Substitutions in a nanobody designed against an SCP2 domain-containing protein

The target is an SCP2 domain-containing protein from Actinomycetota: MATVDECRVALRKLGEQFDEVDQASRSKHVVERSISCHIRDLGVTFYGRIHHGGLGPFDDSPPAGGGPAEVKLTIGSDDLVSLVNGELDMGRAVFSGRVKIDASFGDLLRLRKLL

The starting nanobody, numbered sequentially along the chain, is: ELQLVESGGGLVQAGGSLTVSCAASGRPLSSYDAGWSRQAPGKERELVAGIRIDGRTKYADSVKGRFTISRDNAKNTLYLQMNSLKPEDTAMYYCAAIGFTPDPRVANGLAEYWGQGTQVTVSG

The two are predicted to dock like this:
Amino acid sequence: MATVDECRVALRKLGEQFDEVDQASRSKHVVERSISCHIRDLGVTFYGRIHHGGLGPFDDSPPAGGGPAEVKLTIGSDDLVSLVNGELDMGRAVFSGRVKIDASFGDLLRLRKLL
Amino acid sequence: ELQLVESGGGLVQAGGSLTVSCAASGRPLSSYDAGWSRQAPGKERELVAGIRIDGRTKYADSVKGRFTISRDNAKNTLYLQMNSLKPEDTAMYYCAAIGFTPDPRVANGLAEYWGQGTQVTVSG
């Protein structure tokens, strides 16, 4: 069972994996999406943003005036750490129900291009 | 493996209606989020409509109120009903599906499938 601070570190590492430089893509395709990551066994939710070339930073306070995030993840604390460390395959985890992703069709296509 | 084949495109007059279809084979379409994109000459491909596994739909602003996406799981087929067509709707229309897979050869486990497209031409 990972701690809340270990989950913060894992989410920061995930955000660093999105550090991309594609100037043509960046200038034409700036898309911002709200994201939440609910840690099932800790009962906490982290909130962040998806933007061109980046993910995060994550905060444990929901945004002001906010409804539900546009991209919602639900995952266990140990599974989040394993996912970021490359020890858990996202497709297998979603298929088996270990990770739950709630995103629109268009946002899934966007995530495919970033990942 | 999921395969997608579009049909039903053609020439139609402005103000008219047309339905394009996407027949899926190899896997149940009900296991995927699916949608329609289009590409007009000299333009980038744009997402037109999407339907999630749970049935929720979303549309591009340019087609909202005129286009309807639907899925028939018994026929393994995705549809796009297009009403009040305009010349600017002229494009190649592509069916797409996306889903998570346990296959480790797929990057991050998110598999994406596309058809070859069907041409819709709106005159007038």

Every effect on binding described here is estimated from computed structures, and none has been tested by experiment.

The first variant carries P102A in the binder's CDR3 loop, and its predicted affinity is about the same as that of the starting design. Proline rests against target R92 and F95, whereas alanine only grazes R92, which suggests that the ring's contacts contribute little. The starting design remains the incumbent, the best design so far and the one on which each new substitution is made.

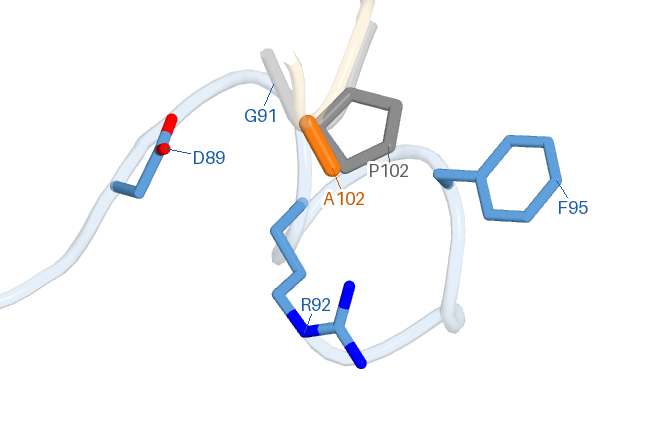
P102A is shown with the old side chain in gray, the new one in orange, and target D89, G91, R92 and F95 in blue. These views use one predicted model apiece and draw its polar contacts as dashes; a bond that most other predictions lack is treated as absent in the text.

N108V, also in CDR3, is predicted to impair binding severely. Asparagine lies against target L115 and forms a hydrogen bond to its backbone. With valine, the nanobody cannot be placed reliably on the target, so there are no new contacts to compare. Valine lacks the polar amide and branches close to the backbone, and either difference could unsettle the loop.

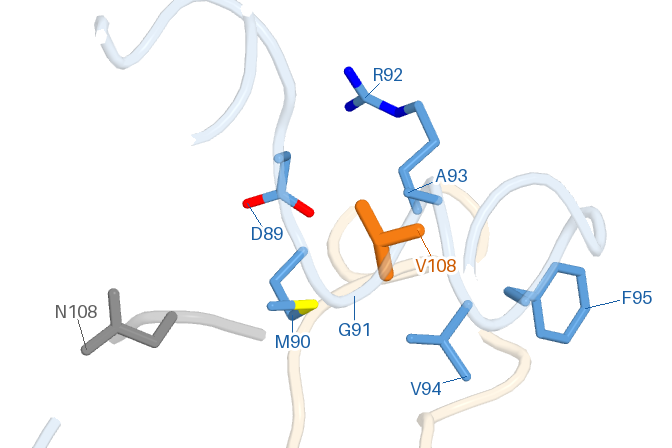
N108V is overlaid on the incumbent's pose, near target residues D89 through F95.

The CDR3 substitution L110R comes out far behind in the prediction. The binder's leucine sits against target L111 and R112, while its backbone makes a hydrogen bond to R112. The arginine variant yields no dependable model of the complex. Plausibly, a charged side chain cannot replace leucine's nonpolar packing, particularly beside another arginine.

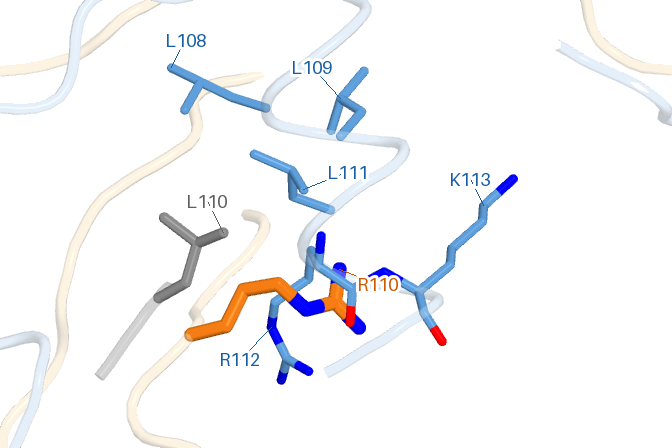
L110R is overlaid on the incumbent's pose, with target L108, L109, L111, R112 and K113.

With L110G at the same position, predicted affinity is also much lower, and the binding orientation is uncertain. Glycine could in principle keep the backbone hydrogen bond, but it has no side chain to lay against target L111 and R112. Since no charge is introduced, the result suggests that the leucine side chain matters in its own right.

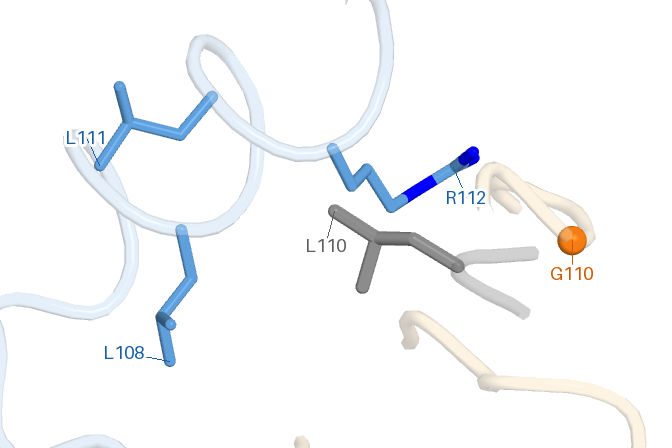
L110G is shown with target L108, L111 and R112.

A111Y, one step along CDR3, is predicted to impair binding greatly. Alanine makes only glancing contact with target R112, and the tyrosine variant has no well-defined bound arrangement. A residue that contributes little contact may still need to be small, perhaps because the loop has no room for a ring there.

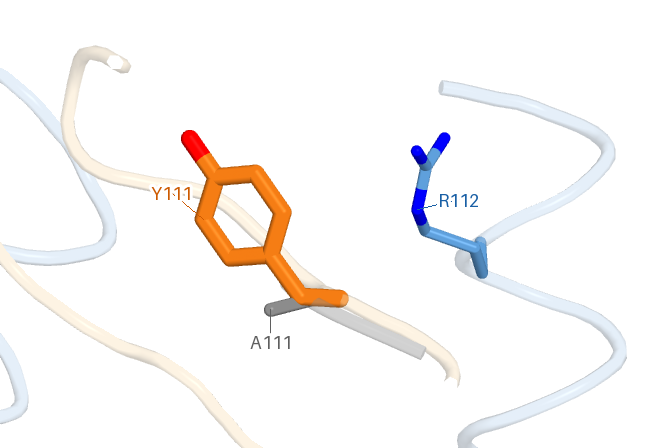
A111Y is overlaid on the incumbent's pose beside target R112.

In CDR2, R52H falls far behind the incumbent in the prediction. The binder's arginine forms a salt bridge with target D102, whereas the histidine variant cannot be positioned with confidence. Histidine is shorter and mostly uncharged at neutral pH, so it probably supplies neither the reach nor the charge to pair with that aspartate.

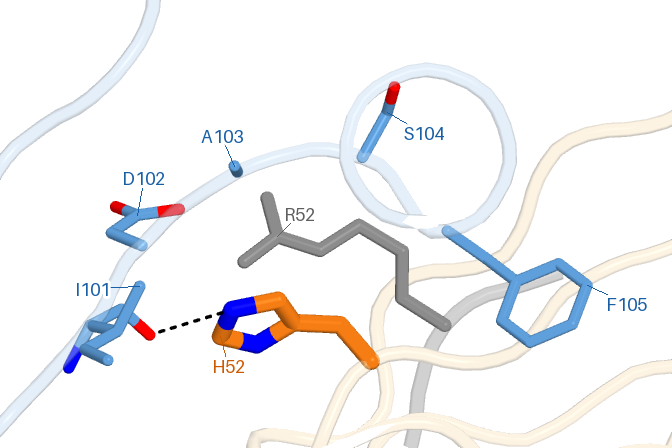
R52H is shown with target I101, D102, A103, S104 and F105.

P102Y returns to the CDR3 proline and gives a much lower predicted affinity. Proline meets target R92 and F95, but no trustworthy complex emerges with tyrosine. An aromatic ring might seem a natural partner for both of those residues. Given that alanine is tolerated, the likelier problem is accommodating tyrosine's bulk, rather than losing proline.

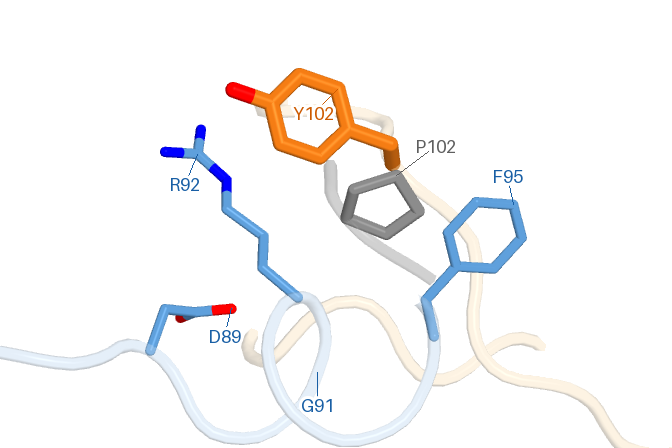
P102Y is shown with target D89, G91, R92 and F95.

G35L, in CDR1, is predicted to impair binding. Glycine hardly reaches target F105, and leucine makes full contact with it, as binder D33 and R52 now do too. However, binder R52 loses its salt bridge to target D102, binder D33 leaves target L108, and binder I98 leaves target F105. The added side chain appears to rearrange its neighbors at a cost greater than the gain.

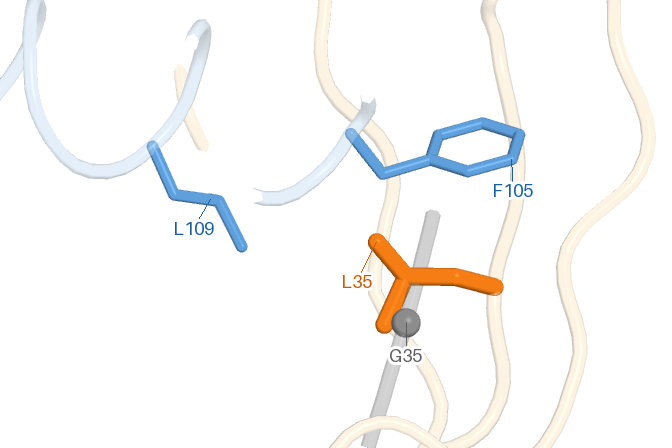
G35L is shown with target F105 and L109.

K58N, in CDR2, is predicted to improve binding greatly. Lysine holds a positive charge close to target R33, which is also positive. Asparagine is neutral and only brushes target S104, while elsewhere binder D33 gains contact with target F105. Since the new side chain touches so little, relief of charge repulsion is the likely explanation. This variant becomes the incumbent, and K58N is carried forward.

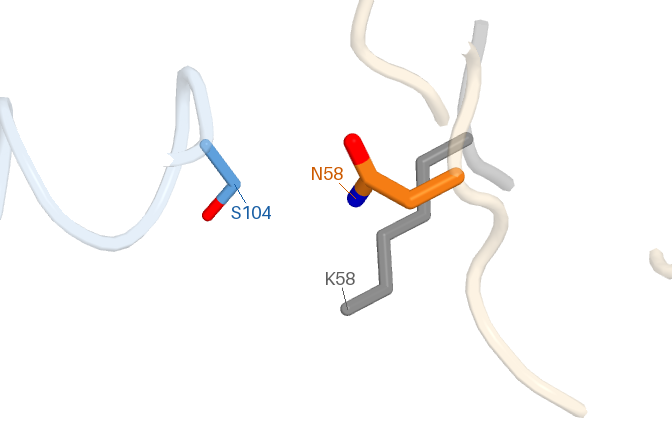
K58N is shown beside target S104.

On this background, N108E in CDR3 comes out far behind in the prediction. The incumbent's asparagine lies against target L115, and with glutamate the complex is too uncertain to interpret. Glutamate is longer and charged, while the valine tried earlier is branched and nonpolar. Together they suggest a position suited to asparagine's particular shape and neutral polarity.

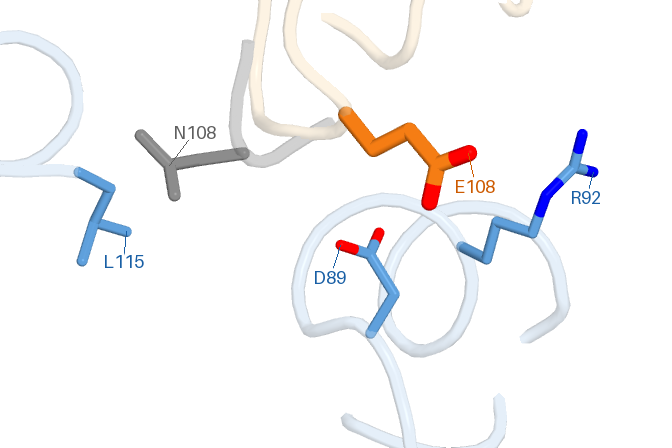
N108E is shown with target D89, R92 and L115.

For P102V in CDR3, predicted affinity is much lower. Valine keeps proline's contacts with target R92 and F95, although binder L110 loses its contact with target L111. The local contacts do not explain so large a drop. One reading that also fits alanine and tyrosine is that the loop tolerates a small side chain here but is distorted by bulk or by branching near the backbone.

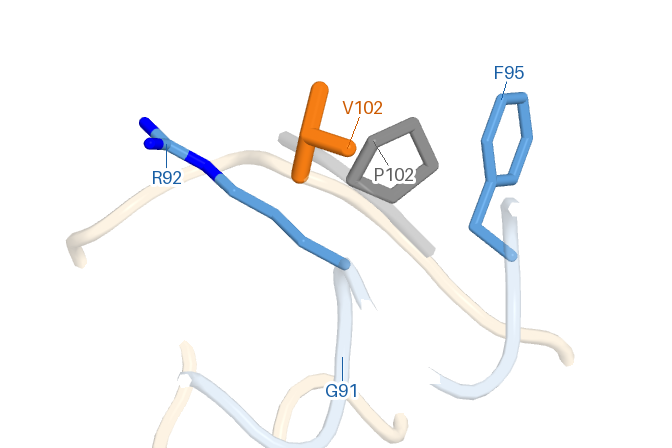
P102V is shown with target G91, R92 and F95.

The CDR3 variant A111E comes out behind in the prediction. Neither alanine nor glutamate touches the target consistently, so the differences lie elsewhere. Binder R52 and N108 gain hydrogen bonds to the backbone of target A103 and G91, respectively, and binder N58 settles against target S104. Meanwhile, binder F100, P102 and N108 lose their respective contacts with target M90, R92 and L115. As with tyrosine, a larger side chain may displace CDR3, and the new hydrogen bonds apparently do not make up for it.

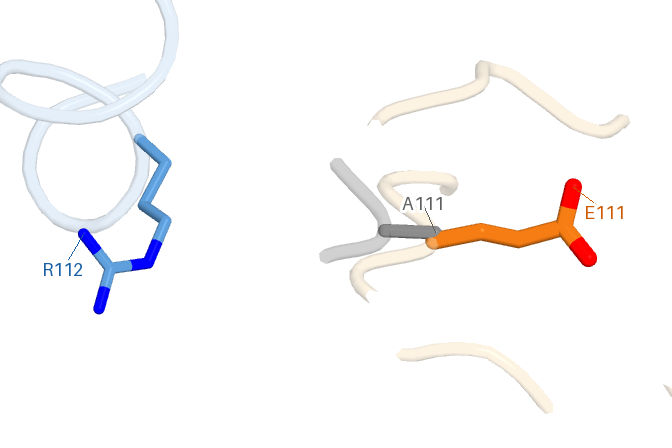
A111E is shown with target R112.

L110D, again in CDR3, is predicted to impair binding sharply. Aspartate forms a salt bridge with target R112, replacing leucine's packing against target L111 and R112 and its backbone hydrogen bond. The backbones of binder G99 and A111 gain hydrogen bonds to target R112, and binder N58 takes over from R52 against target S104. Binder F100, however, loses contact with target M90 and I101. Taken with arginine and glycine, this suggests that position 110 needs a hydrophobic side chain, for which even a complementary charge is a poor exchange.

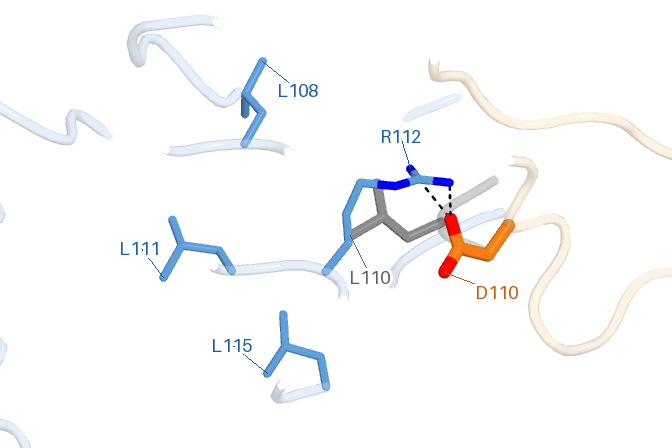
L110D is shown with target L108, L111, R112 and L115.

At the neighboring CDR3 position, G109D leaves predicted affinity far lower. Glycine just skims target G91, and the aspartate variant finds no convincing placement. The loop may pass too close to the target to admit a charged side chain, or it may need a backbone conformation that glycine adopts more easily.

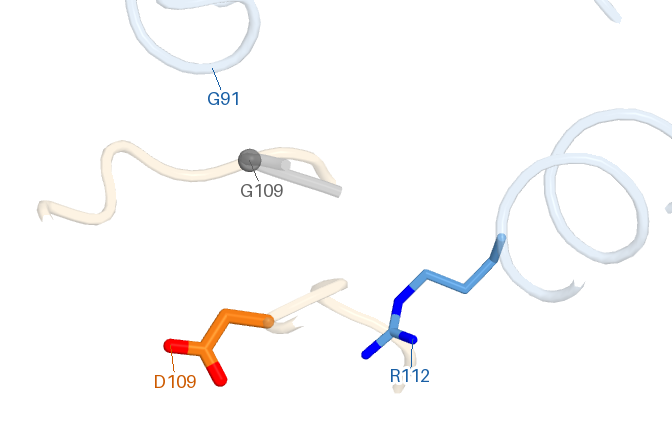
G109D is overlaid on the incumbent's pose, with target G91 and R112.

G35W in CDR1 comes out far behind in the prediction. Where glycine scarcely meets target F105, tryptophan presses against both F105 and L109. Binder R52 gains a hydrogen bond to the backbone of target A103, the backbone of binder P102 gains one to target R92, and binder L110 reaches target L115. In exchange, binder D33, L47 and R52 lose their packing against target L108, G106 and A103, respectively. Like leucine, tryptophan seems to occupy space that target F105 needs in order to seat well.

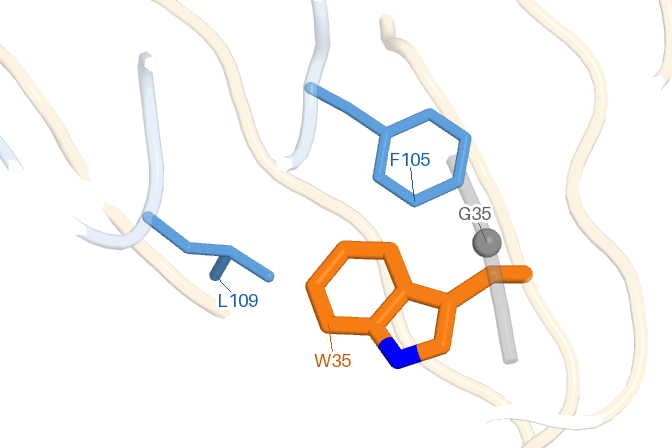
G35W is shown with target F105 and L109.

D33T, also in CDR1, leaves predicted affinity essentially unchanged. Both side chains contact target F105 and L108. Threonine adds target S104 and moves a hydrogen bond from the backbone of target F105 to that of A103. Binder R27 gains contact with target F95, and binder R52 gains hydrogen bonds to the backbone of target E70 and D102, while binder L47 and W114 part from target G106 and L109, respectively. The gains and losses appear to cancel, and the incumbent keeps D33.

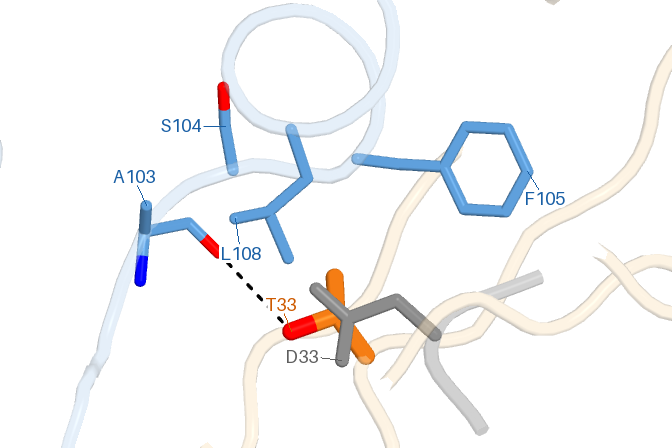
D33T is shown with target A103, S104, F105 and L108.

I51W, in CDR2, is predicted to impair binding. Isoleucine and tryptophan each make only marginal contact with target F105, so the contacts do not account for the result. This position usually faces into a nanobody's own fold, where a large ring might be hard to accommodate.

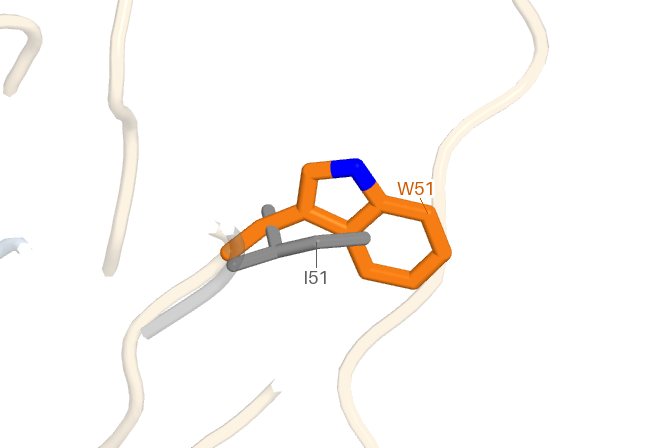
I51W is shown with no target residue close enough to be drawn.

With F100W in CDR3, predicted affinity is higher. In the incumbent, phenylalanine lies against target M90, G91, V94 and I101. Tryptophan keeps M90, V94 and I101 and exchanges G91 for target L111. Its larger ring system probably fills this hydrophobic patch more completely. The substitution is kept, and this variant becomes the incumbent.

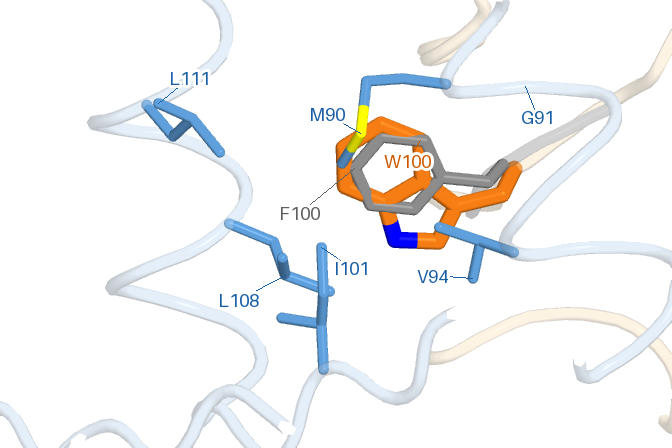
F100W is shown with target M90, G91, V94, I101, L108 and L111.

The best design overall therefore carries K58N and F100W. It comes out far ahead of the starting nanobody in the prediction, and its interface is modeled with confidence.

Its sequence is: ELQLVESGGGLVQAGGSLTVSCAASGRPLSSYDAGWSRQAPGKERELVAGIRIDGRTNYADSVKGRFTISRDNAKNTLYLQMNSLKPEDTAMYYCAAIGWTPDPRVANGLAEYWGQGTQVTVSG

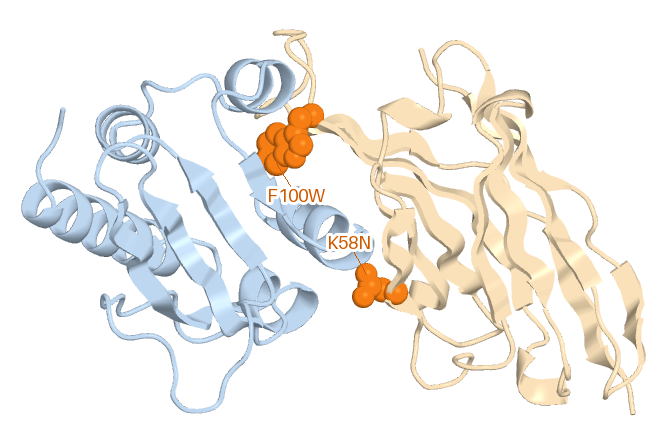
The whole final complex is shown with the target in pale blue, the binder in pale orange, and the side chains changed by K58N and F100W as orange spheres.

Against this target, the predictions favor a binder that covers a largely helical, hydrophobic surface with nonpolar side chains. A large aromatic residue at binder position 100, tryptophan in preference to phenylalanine, suits target M90, V94, I101 and L111. Leucine at binder position 110 suits target L111 and R112 far better than glycine or either charged residue tried. Target F105 is surrounded by binder D33, L47, A96 and I98, with threonine an equal alternative at position 33, and target L109 meets binder I98, E112 and W114. Of these last two groups, only position 33 was varied, so the roles of the others rest on modeled contacts alone.

Around that surface, the predictions favor complementary charges. Binder R52 and R56 pair with target D102, with histidine a poor replacement at 52, and binder E112 pairs with target K113. At binder position 58, near target R33, neutral asparagine is strongly preferred to lysine. The predictions also favor keeping the binder's compact residues: glycine at 35 and 109, asparagine at 108, alanine at 111, and proline or alanine at 102. They argue against added bulk at these positions or at 51, against valine at 102 or 108, and against trading established hydrophobic packing for an extra hydrogen bond or salt bridge.